# Designing a minibinder against a GCN5-like N-acetyltransferase

The binder covered a mixed surface on a GCN5-like N-acetyltransferase from Bifidobacterium. At the centre lay a short strand and a glycine-rich loop, flanked by helices carrying aromatic and charged side chains, with both ends of the target chain at the rim.

Target sequence: MGANATMFDMLVNLYDESLLDARIQESIPGQAGYSVVRTPGILADEVASFTEQEFSPMWASETRRSLYSTPSDSYAVVYDNHIVGFCAFNATAKGFFGPTGVHHDHRGKGLGRILLVNALLSLRQEGYAYAVIGGVNEAAGFYERTVHATRIPSSDKHSIYAHMGISF

Starting minibinder, 88 residues: SLRRLINLFFNVANSRGILDDPDDEEDIEKIAAAAAEIMREIIAWAKENGKPPEVVEHLERIARSLEEDPDIPPPSLEDQRVIYGLLD

The predicted pose of the binder on its target:
Amino acid sequence: MGANATMFDMLVNLYDESLLDARIQESIPGQAGYSVVRTPGILADEVASFTEQEFSPMWASETRRSLYSTPSDSYAVVYDNHIVGFCAFNATAKGFFGPTGVHHDHRGKGLGRILLVNALLSLRQEGYAYAVIGGVNEAAGFYERTVHATRIPSSDKHSIYAHMGISF
Amino acid sequence: SLRRLINLFFNVANSRGILDDPDDEEDIEKIAAAAAEIMREIIAWAKENGKPPEVVEHLERIARSLEEDPDIPPPSLEDQRVIYGLLD
């Protein structure tokens, strides 16, 4: 399971039932104090710093690609004037979702689901019919349950990063 | 290679950051176990390559924390510096 863990990509049908009536959410139902925003340029450095501090330099590097477009290809979660969650899309490649994550003290509140859905709806609005969730591992169940994502055959061996000789 | 193991460790450990729903609890346990196994391989590499005992002890604390509590916070900035420092 550990070093033998395999990463793969997943496909989302952006017109799936789970997304047909979905709408961009700017707050968390039942959770006061949270705001979800399309990341504005003024917060770009803070989102990148949060990503590096909470997750890794590689994720921060990839996320910067999404932070530098106008409008950004990123959503952020703000609580008490701090970034506590983020997602990027169109970062690994056009039509890809990820990286994404929520501060460990703020998990269990549905923030990951809201970040995912907001990003996927933004991709649909750009004209994509399908999106790719890149570099999935043991978290596949979350994507399967939330948006009915399915594994892309052979993506564990033939992927954008595997082709370039880069591993995750 | 060591770089591959380090990258895999962070990608696996960090995927807990999107699992924030009660339905995700089984996945959190699987992820933490997988991350710990990868860290144990990094530890084995560090021992085989003569890294200082205090570095090995630090890495072992990271692995034990994941094994004991699947929900622990992600590696701190200090943990990150120790892990990435193995490349230098």

All structures and outcomes here were computed, with the effect of each substitution inferred from a predicted complex rather than measured. Each step modified the incumbent, the best design up to that point, and was compared with it. Substitutions always refer to the binder.

## Step 1: Pro73Arg

The outcome of Pro73Arg was no real change in predicted binding. In this binder loop, arginine rested against target His104 just as proline had, and its charge found no partner. The starting design remained the incumbent.

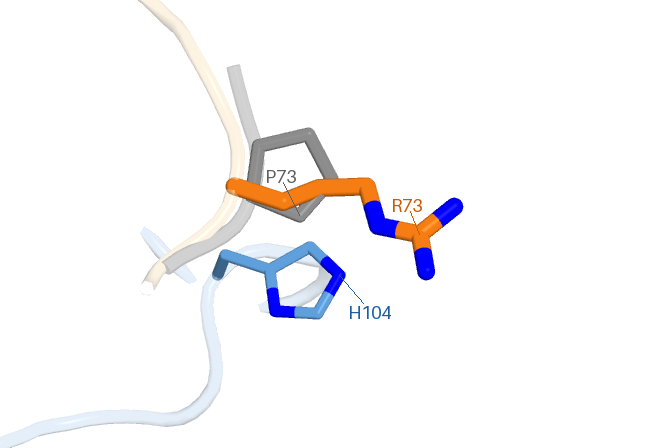
Pro73Arg beside target His104, with the old side chain in gray, the new one in orange and target residues in blue. In every panel, a dashed line is a polar contact in that particular model; only those that persist from model to model count as bonds in the text.

## Step 2: Ser15Thr

Given Ser15Thr, the variant was expected to fall short of the incumbent. Ser15, in the binder's first helix, had hydrogen-bonded to target Asn137. Threonine retains the hydroxyl, but the variant could not be placed reliably on the target, so its extra methyl may have crowded the site or strained the helix. Serine stayed.

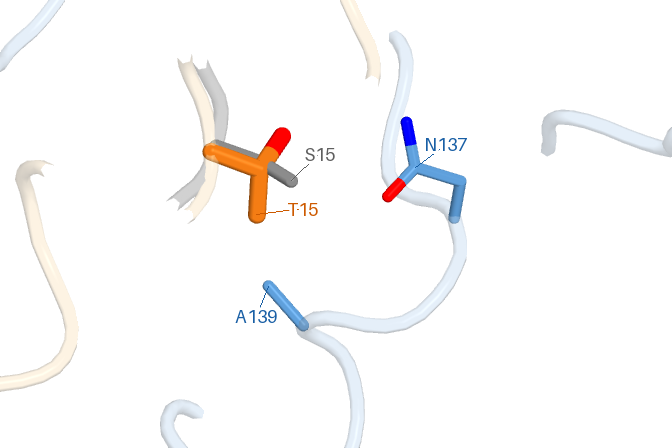
Ser15Thr with target Asn137 and Ala139.

## Step 3: Ile18Val, Ile72Gly, Pro73Arg and Gln80Lys

Our model suggested that Ile18Val, Ile72Gly, Pro73Arg and Gln80Lys together enhanced recognition of the target. Val18, ending the first helix, kept isoleucine's contacts with target Thr100 and Phe142 but lost Tyr143. Gly72 made a backbone hydrogen bond to target Arg107, which isoleucine had only grazed, and Arg73 still lay against target His104.

In the fourth helix, Lys80 extended glutamine's hydrogen bonding from the backbone of target Glu52 to that of Gln53 as well. This comparison could not divide the credit, and all four substitutions entered the new incumbent.

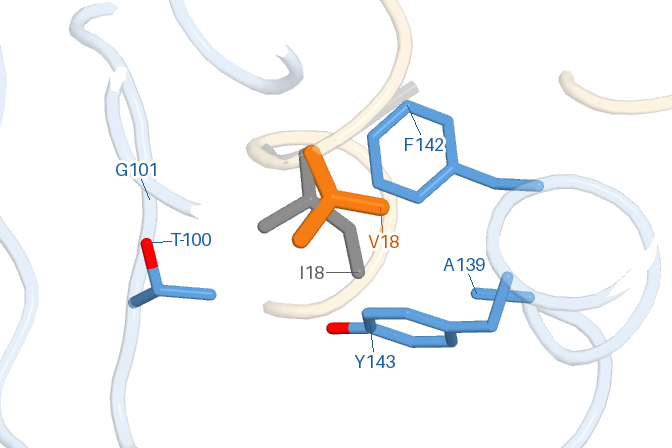
Ile18Val with target Thr100, Phe142 and Tyr143.

## Step 4: Lys80Gln

When introduced into this binder, Lys80Gln impaired predicted binding. The reversion kept the hydrogen bond to the backbone of target Glu52 but lost the one to Gln53, and it isolated lysine as a contributor to the previous gain. Backbone carbonyls at the end of a helix carry partial negative charge, which probably suited lysine's ammonium group better than a neutral amide. Lysine was retained.

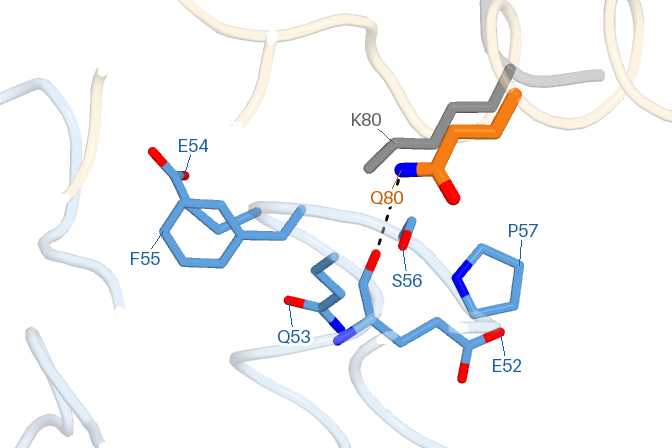
Lys80Gln beside target residues Glu52 to Pro57.

## Step 5: Ser1Gln, Val18Phe, Leu19Phe and Glu37Lys

According to the structural model, Ser1Gln, Val18Phe, Leu19Phe and Glu37Lys together greatly decreased binding. Phe18 added target Ala139 and Tyr143 to valine's contacts, and Phe19 settled against target Ala139 and Phe142, where leucine had made only light contact. Gln1 had no lasting partner, while Lys37 shifted from the target's first residues to Asn4.

The richer contacts did not explain the loss. Adjacent aromatic rings may have been too bulky, but no single substitution could be blamed, and the set was dropped.

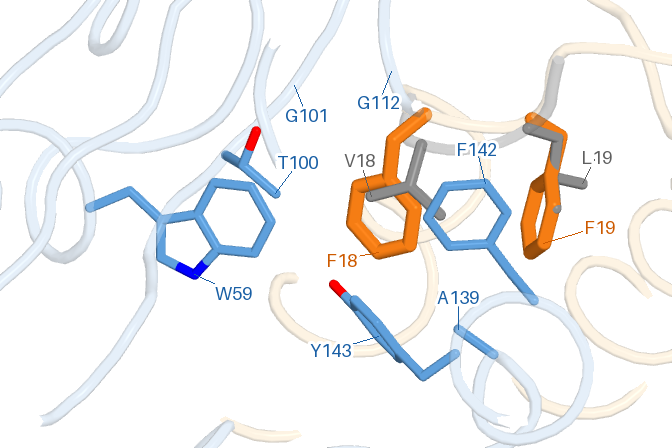
Val18Phe and Leu19Phe with target Thr100, Ala139, Phe142 and Tyr143.

## Step 6: Val12Ser, Asp27Tyr, Ile31His and Glu41His

With Val12Ser, Asp27Tyr, Ile31His and Glu41His included, the binder was predicted to underperform the incumbent badly, and its position on the target became uncertain. Val12 had touched target Asn137. Along the second helix, Asp27 had formed a salt bridge with target Arg145, Ile31 had covered Glu138 and Ala139, and Glu41 had brushed Ala3. Removing a charge pair and nonpolar contacts together plausibly loosened this flank. None was kept.

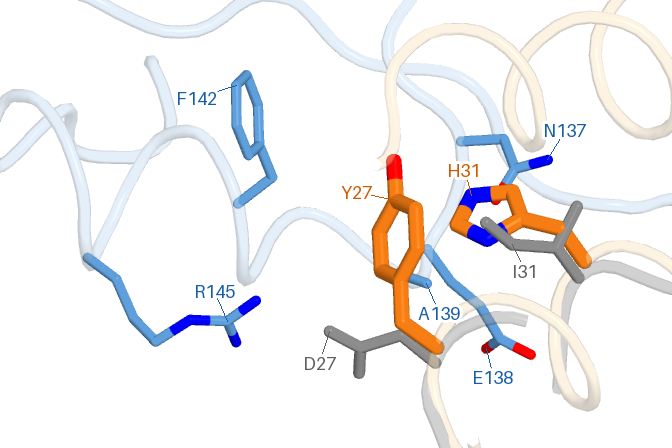
Ile31His and Asp27Tyr with target Glu138, Ala139 and Arg145.

## Step 7: Lys80Glu

The outcome of Lys80Glu was a large loss of predicted binding. Glutamate touched target Pro57 but could not donate lysine's hydrogen bonds to the target backbone. It also brought a negative charge close to target Glu52, and repulsion probably made it costlier than glutamine. Lysine stayed.

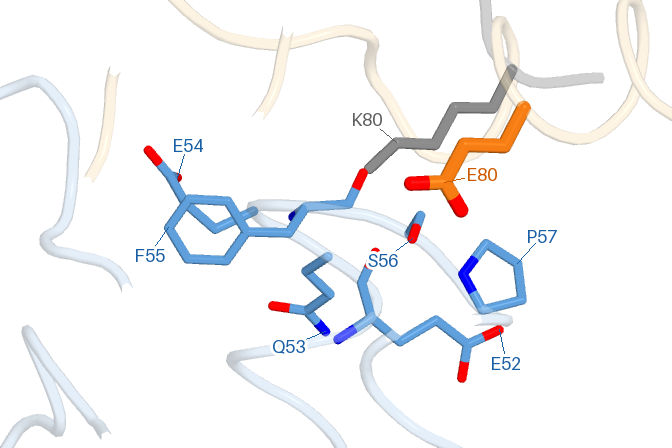
Lys80Glu near target Glu52, Gln53 and Pro57.

## Step 8: Ala34Val

Given Ala34Val, the variant was expected to surpass the incumbent. Alanine, in the second helix, had scarcely reached target Glu138, whereas valine sat against it. Even a charged residue offers nonpolar surface along its stem, and the added methyl groups probably filled a small gap there. The variant became the incumbent.

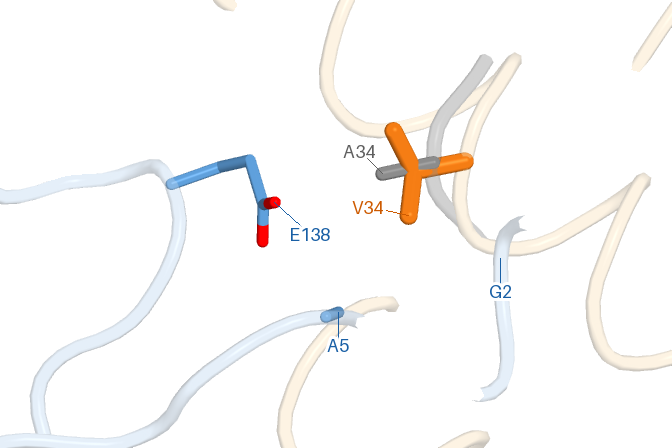
Ala34Val with target Gly2, Ala5 and Glu138.

## Step 9: Asn11Thr, Asn14Gln, Ile31Ser and Lys80Ile

Our model suggested that Asn11Thr, Asn14Gln, Ile31Ser and Lys80Ile together severely hindered recognition, leaving no dependable binding arrangement. In the first helix, Asn11 had hydrogen-bonded to target Asn137 and the Gly135 backbone, while Asn14 had bonded to target Ser56 beside Phe55 and Trp59. Ile31's contact with target Glu138 and Lys80's backbone bonds were also at stake. Hydrogen bonds depend on reach and direction, so even similar side chains may have failed to preserve them. The set was discarded with no culprit isolated.

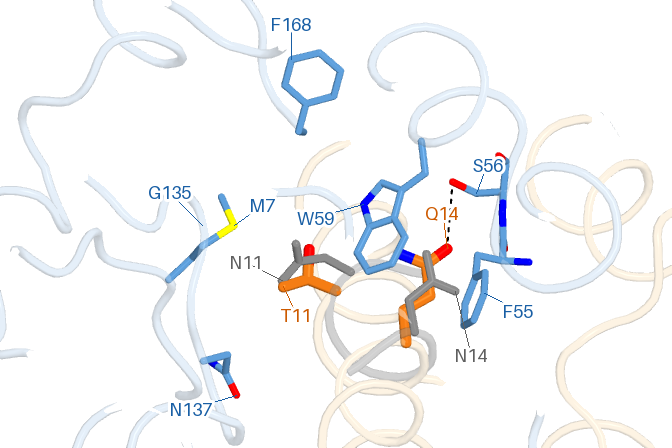
Asn11Thr and Asn14Gln with target Phe55, Ser56, Trp59, Gly135 and Asn137.

## Step 10: Gly17Ala

When introduced into this binder, Gly17Ala had little effect on predicted binding. Near the end of the first helix, alanine preserved glycine's backbone hydrogen bond with target Val102 and added contacts with Phe55 and Gly101. A small side chain apparently fitted, but a methyl alone brought no net benefit. The incumbent was unchanged.

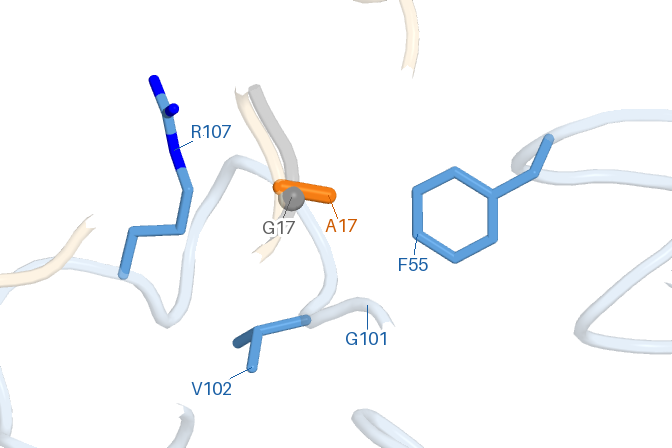
Gly17Ala with target Phe55, Gly101 and Val102.

## Step 11: Gly17Ser

According to the structural model, Gly17Ser increased binding. Serine nestled against target Phe55 and Val102. Its hydroxyl bonded to the Val102 backbone in place of glycine's main-chain bond, and its own backbone bonded to target Arg107. Since alanine had made no difference, the hydroxyl was the likely source of the gain. Ser17 was carried forward.

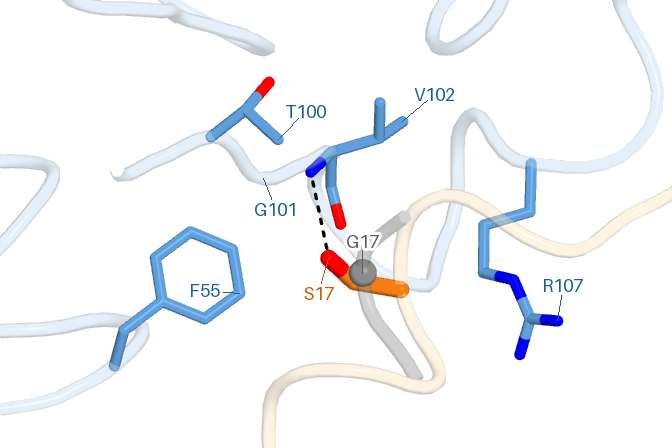
Gly17Ser with target Phe55, Val102 and Arg107.

## Step 12: Asn11Phe

With Asn11Phe included, the binder was predicted to trail the incumbent by a wide margin. Asparagine had touched target Met7, and the ring also reached Met58, Trp59 and Phe168. However, binder Val12 lost target Asn137, and binder Ser17 lost its hold on target Val102. The bulky ring may have nudged the first helix out of place, so asparagine stayed.

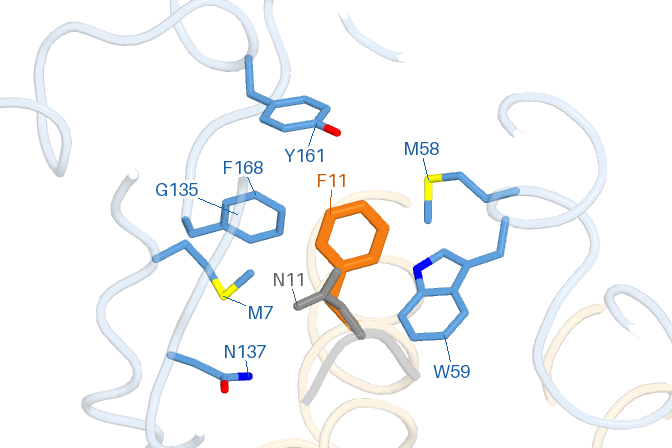
Asn11Phe among target Met7, Met58, Trp59 and Phe168.

## Step 13: Arg3Val, Asn7Met, Gly72Asn and Arg73Asp

The combined outcome of Arg3Val, Asn7Met, Gly72Asn and Arg73Asp was a loss of predicted binding. Val3 and Met7, early in the first helix, kept their predecessors' contacts with target Phe168 and Met58, respectively. Asn72 lacked even glycine's faint contact with target His104. Asp73 still touched His104 but gave up the salt bridge that arginine made with target Asp105 in this incumbent. That charge reversal was a plausible but unproven cause, and the set was dropped.

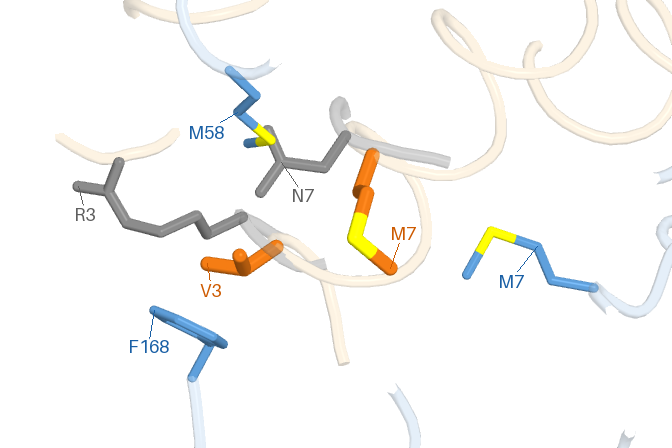
Asn7Met and Arg3Val with target Met7, Met58 and Phe168.

## Step 14: Arg4Gln

Given Arg4Gln, the variant was expected to roughly equal the incumbent. Arginine had lain against Ser167 and Phe168 at the target's C-terminus, and glutamine kept only Ser167. This rim position seemed to need neither the charge nor the extra reach. The incumbent stood.

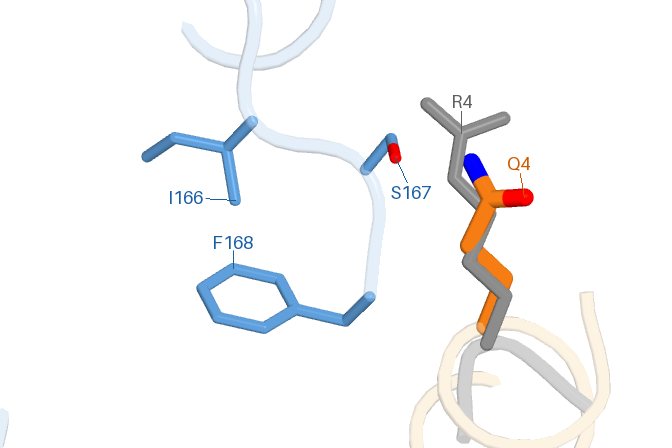
Arg4Gln beside target Ser167 and Phe168.

## Step 15: Arg3Ser, Leu8Pro, Val34Ala and Glu41Asp

Our model suggested that Arg3Ser, Leu8Pro, Val34Ala and Glu41Asp together hindered recognition. Ser3 lost target Phe168, while Pro8 touched it but abandoned leucine's partners, target Ala5 and Met7. Ala34 lost target Ala5 and only skimmed Glu138. The shorter Asp41 no longer held target Gly2 and Ala3. Reversing the earlier valine gain probably contributed, and proline may have distorted the first helix. None was kept.

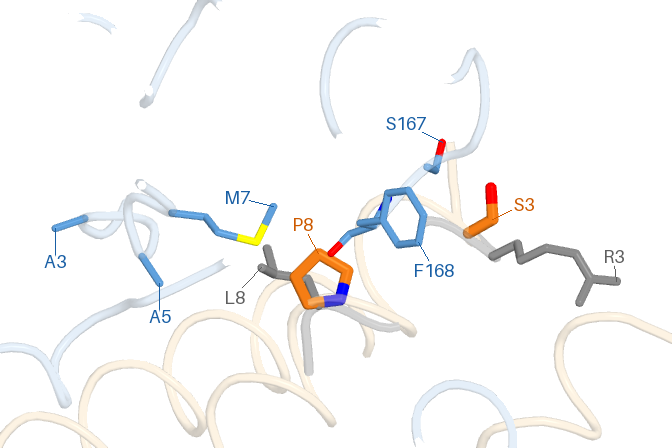
Leu8Pro and Arg3Ser with target Ala5, Met7 and Phe168.

## Step 16: Lys80Tyr

When introduced into this binder, Lys80Tyr sharply impaired predicted binding. In the incumbent, lysine bonded to the backbone of target Glu52, Gln53 and Phe55. Tyrosine instead lay against target Ser56 and Pro57, and binder Phe10 lost its contact with Ser56. The ring seemed both to forfeit the polar anchor and to disturb its surroundings. Lysine stayed.

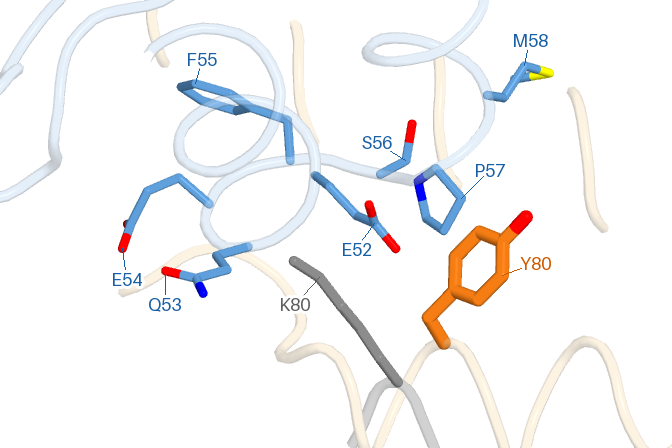
Lys80Tyr beside target residues Glu52 to Met58.

## Step 17: Lys80Val

According to the structural model, Lys80Val decreased binding. Valine touched target Pro57 but had no side-chain donor for the carbonyls that lysine engaged. The loss was milder than with glutamate or tyrosine, perhaps because valine added neither repulsion nor bulk. It was not adopted.

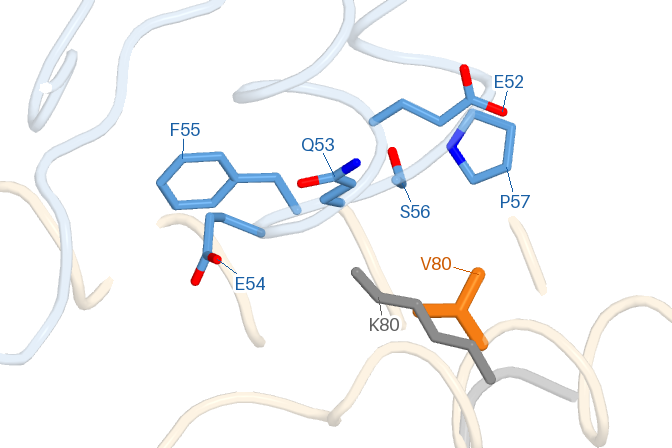
Lys80Val near target Glu52, Gln53, Phe55 and Pro57.

## The final design and the target's preferences

The best design was the one reached in step 11, carrying Gly17Ser, Ile18Val, Ala34Val, Ile72Gly, Pro73Arg and Gln80Lys. It was predicted to bind far better than the starting design, and its interface was modelled with confidence.

Final sequence: SLRRLINLFFNVANSRSVLDDPDDEEDIEKIAAVAAEIMREIIAWAKENGKPPEVVEHLERIARSLEEDPDGRPPSLEDKRVIYGLLD

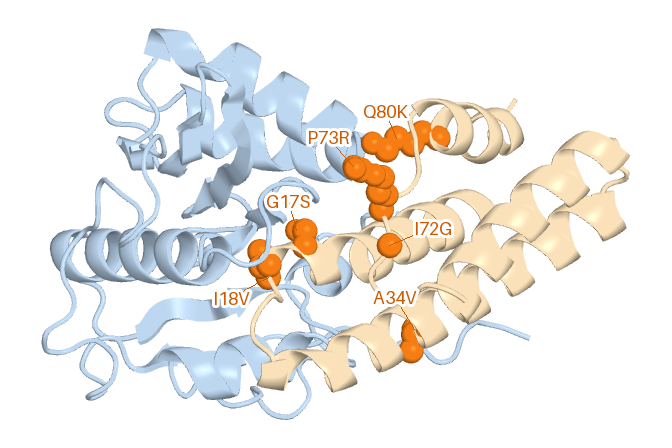
The final complex, with the target in pale blue, the binder in pale orange and side chains that differ from the start as orange spheres.

The predictions favored short polar side chains along the binder's first helix: Ser17 bonding to the backbone of target Val102, Ser15 to Asn137, and the compact Asn11 beside Met7. They also favored Lys80, a long, positive donor facing the backbone of target Glu52, Gln53 and Phe55, over every alternative tried. On the second helix, they favored the modest nonpolar bulk of Val34 against target Glu138.

Other contacts were never varied alone, so their individual importance was less certain. These included binder Asn14 by target Phe55 and Trp59, Val18 by Phe142, Asp20 at the glycine-rich loop, Ile31 by Glu138, and Asp24 and Asp27 paired with Arg145.

The predictions argued against threonine at binder position 15, negative charge at 80, and aromatic rings at 11 or 80, with more tentative evidence against rings at 18 and 19. Overall, they favored well-placed hydrogen bonds and small additions of bulk over larger side chains that merely touched more of the target.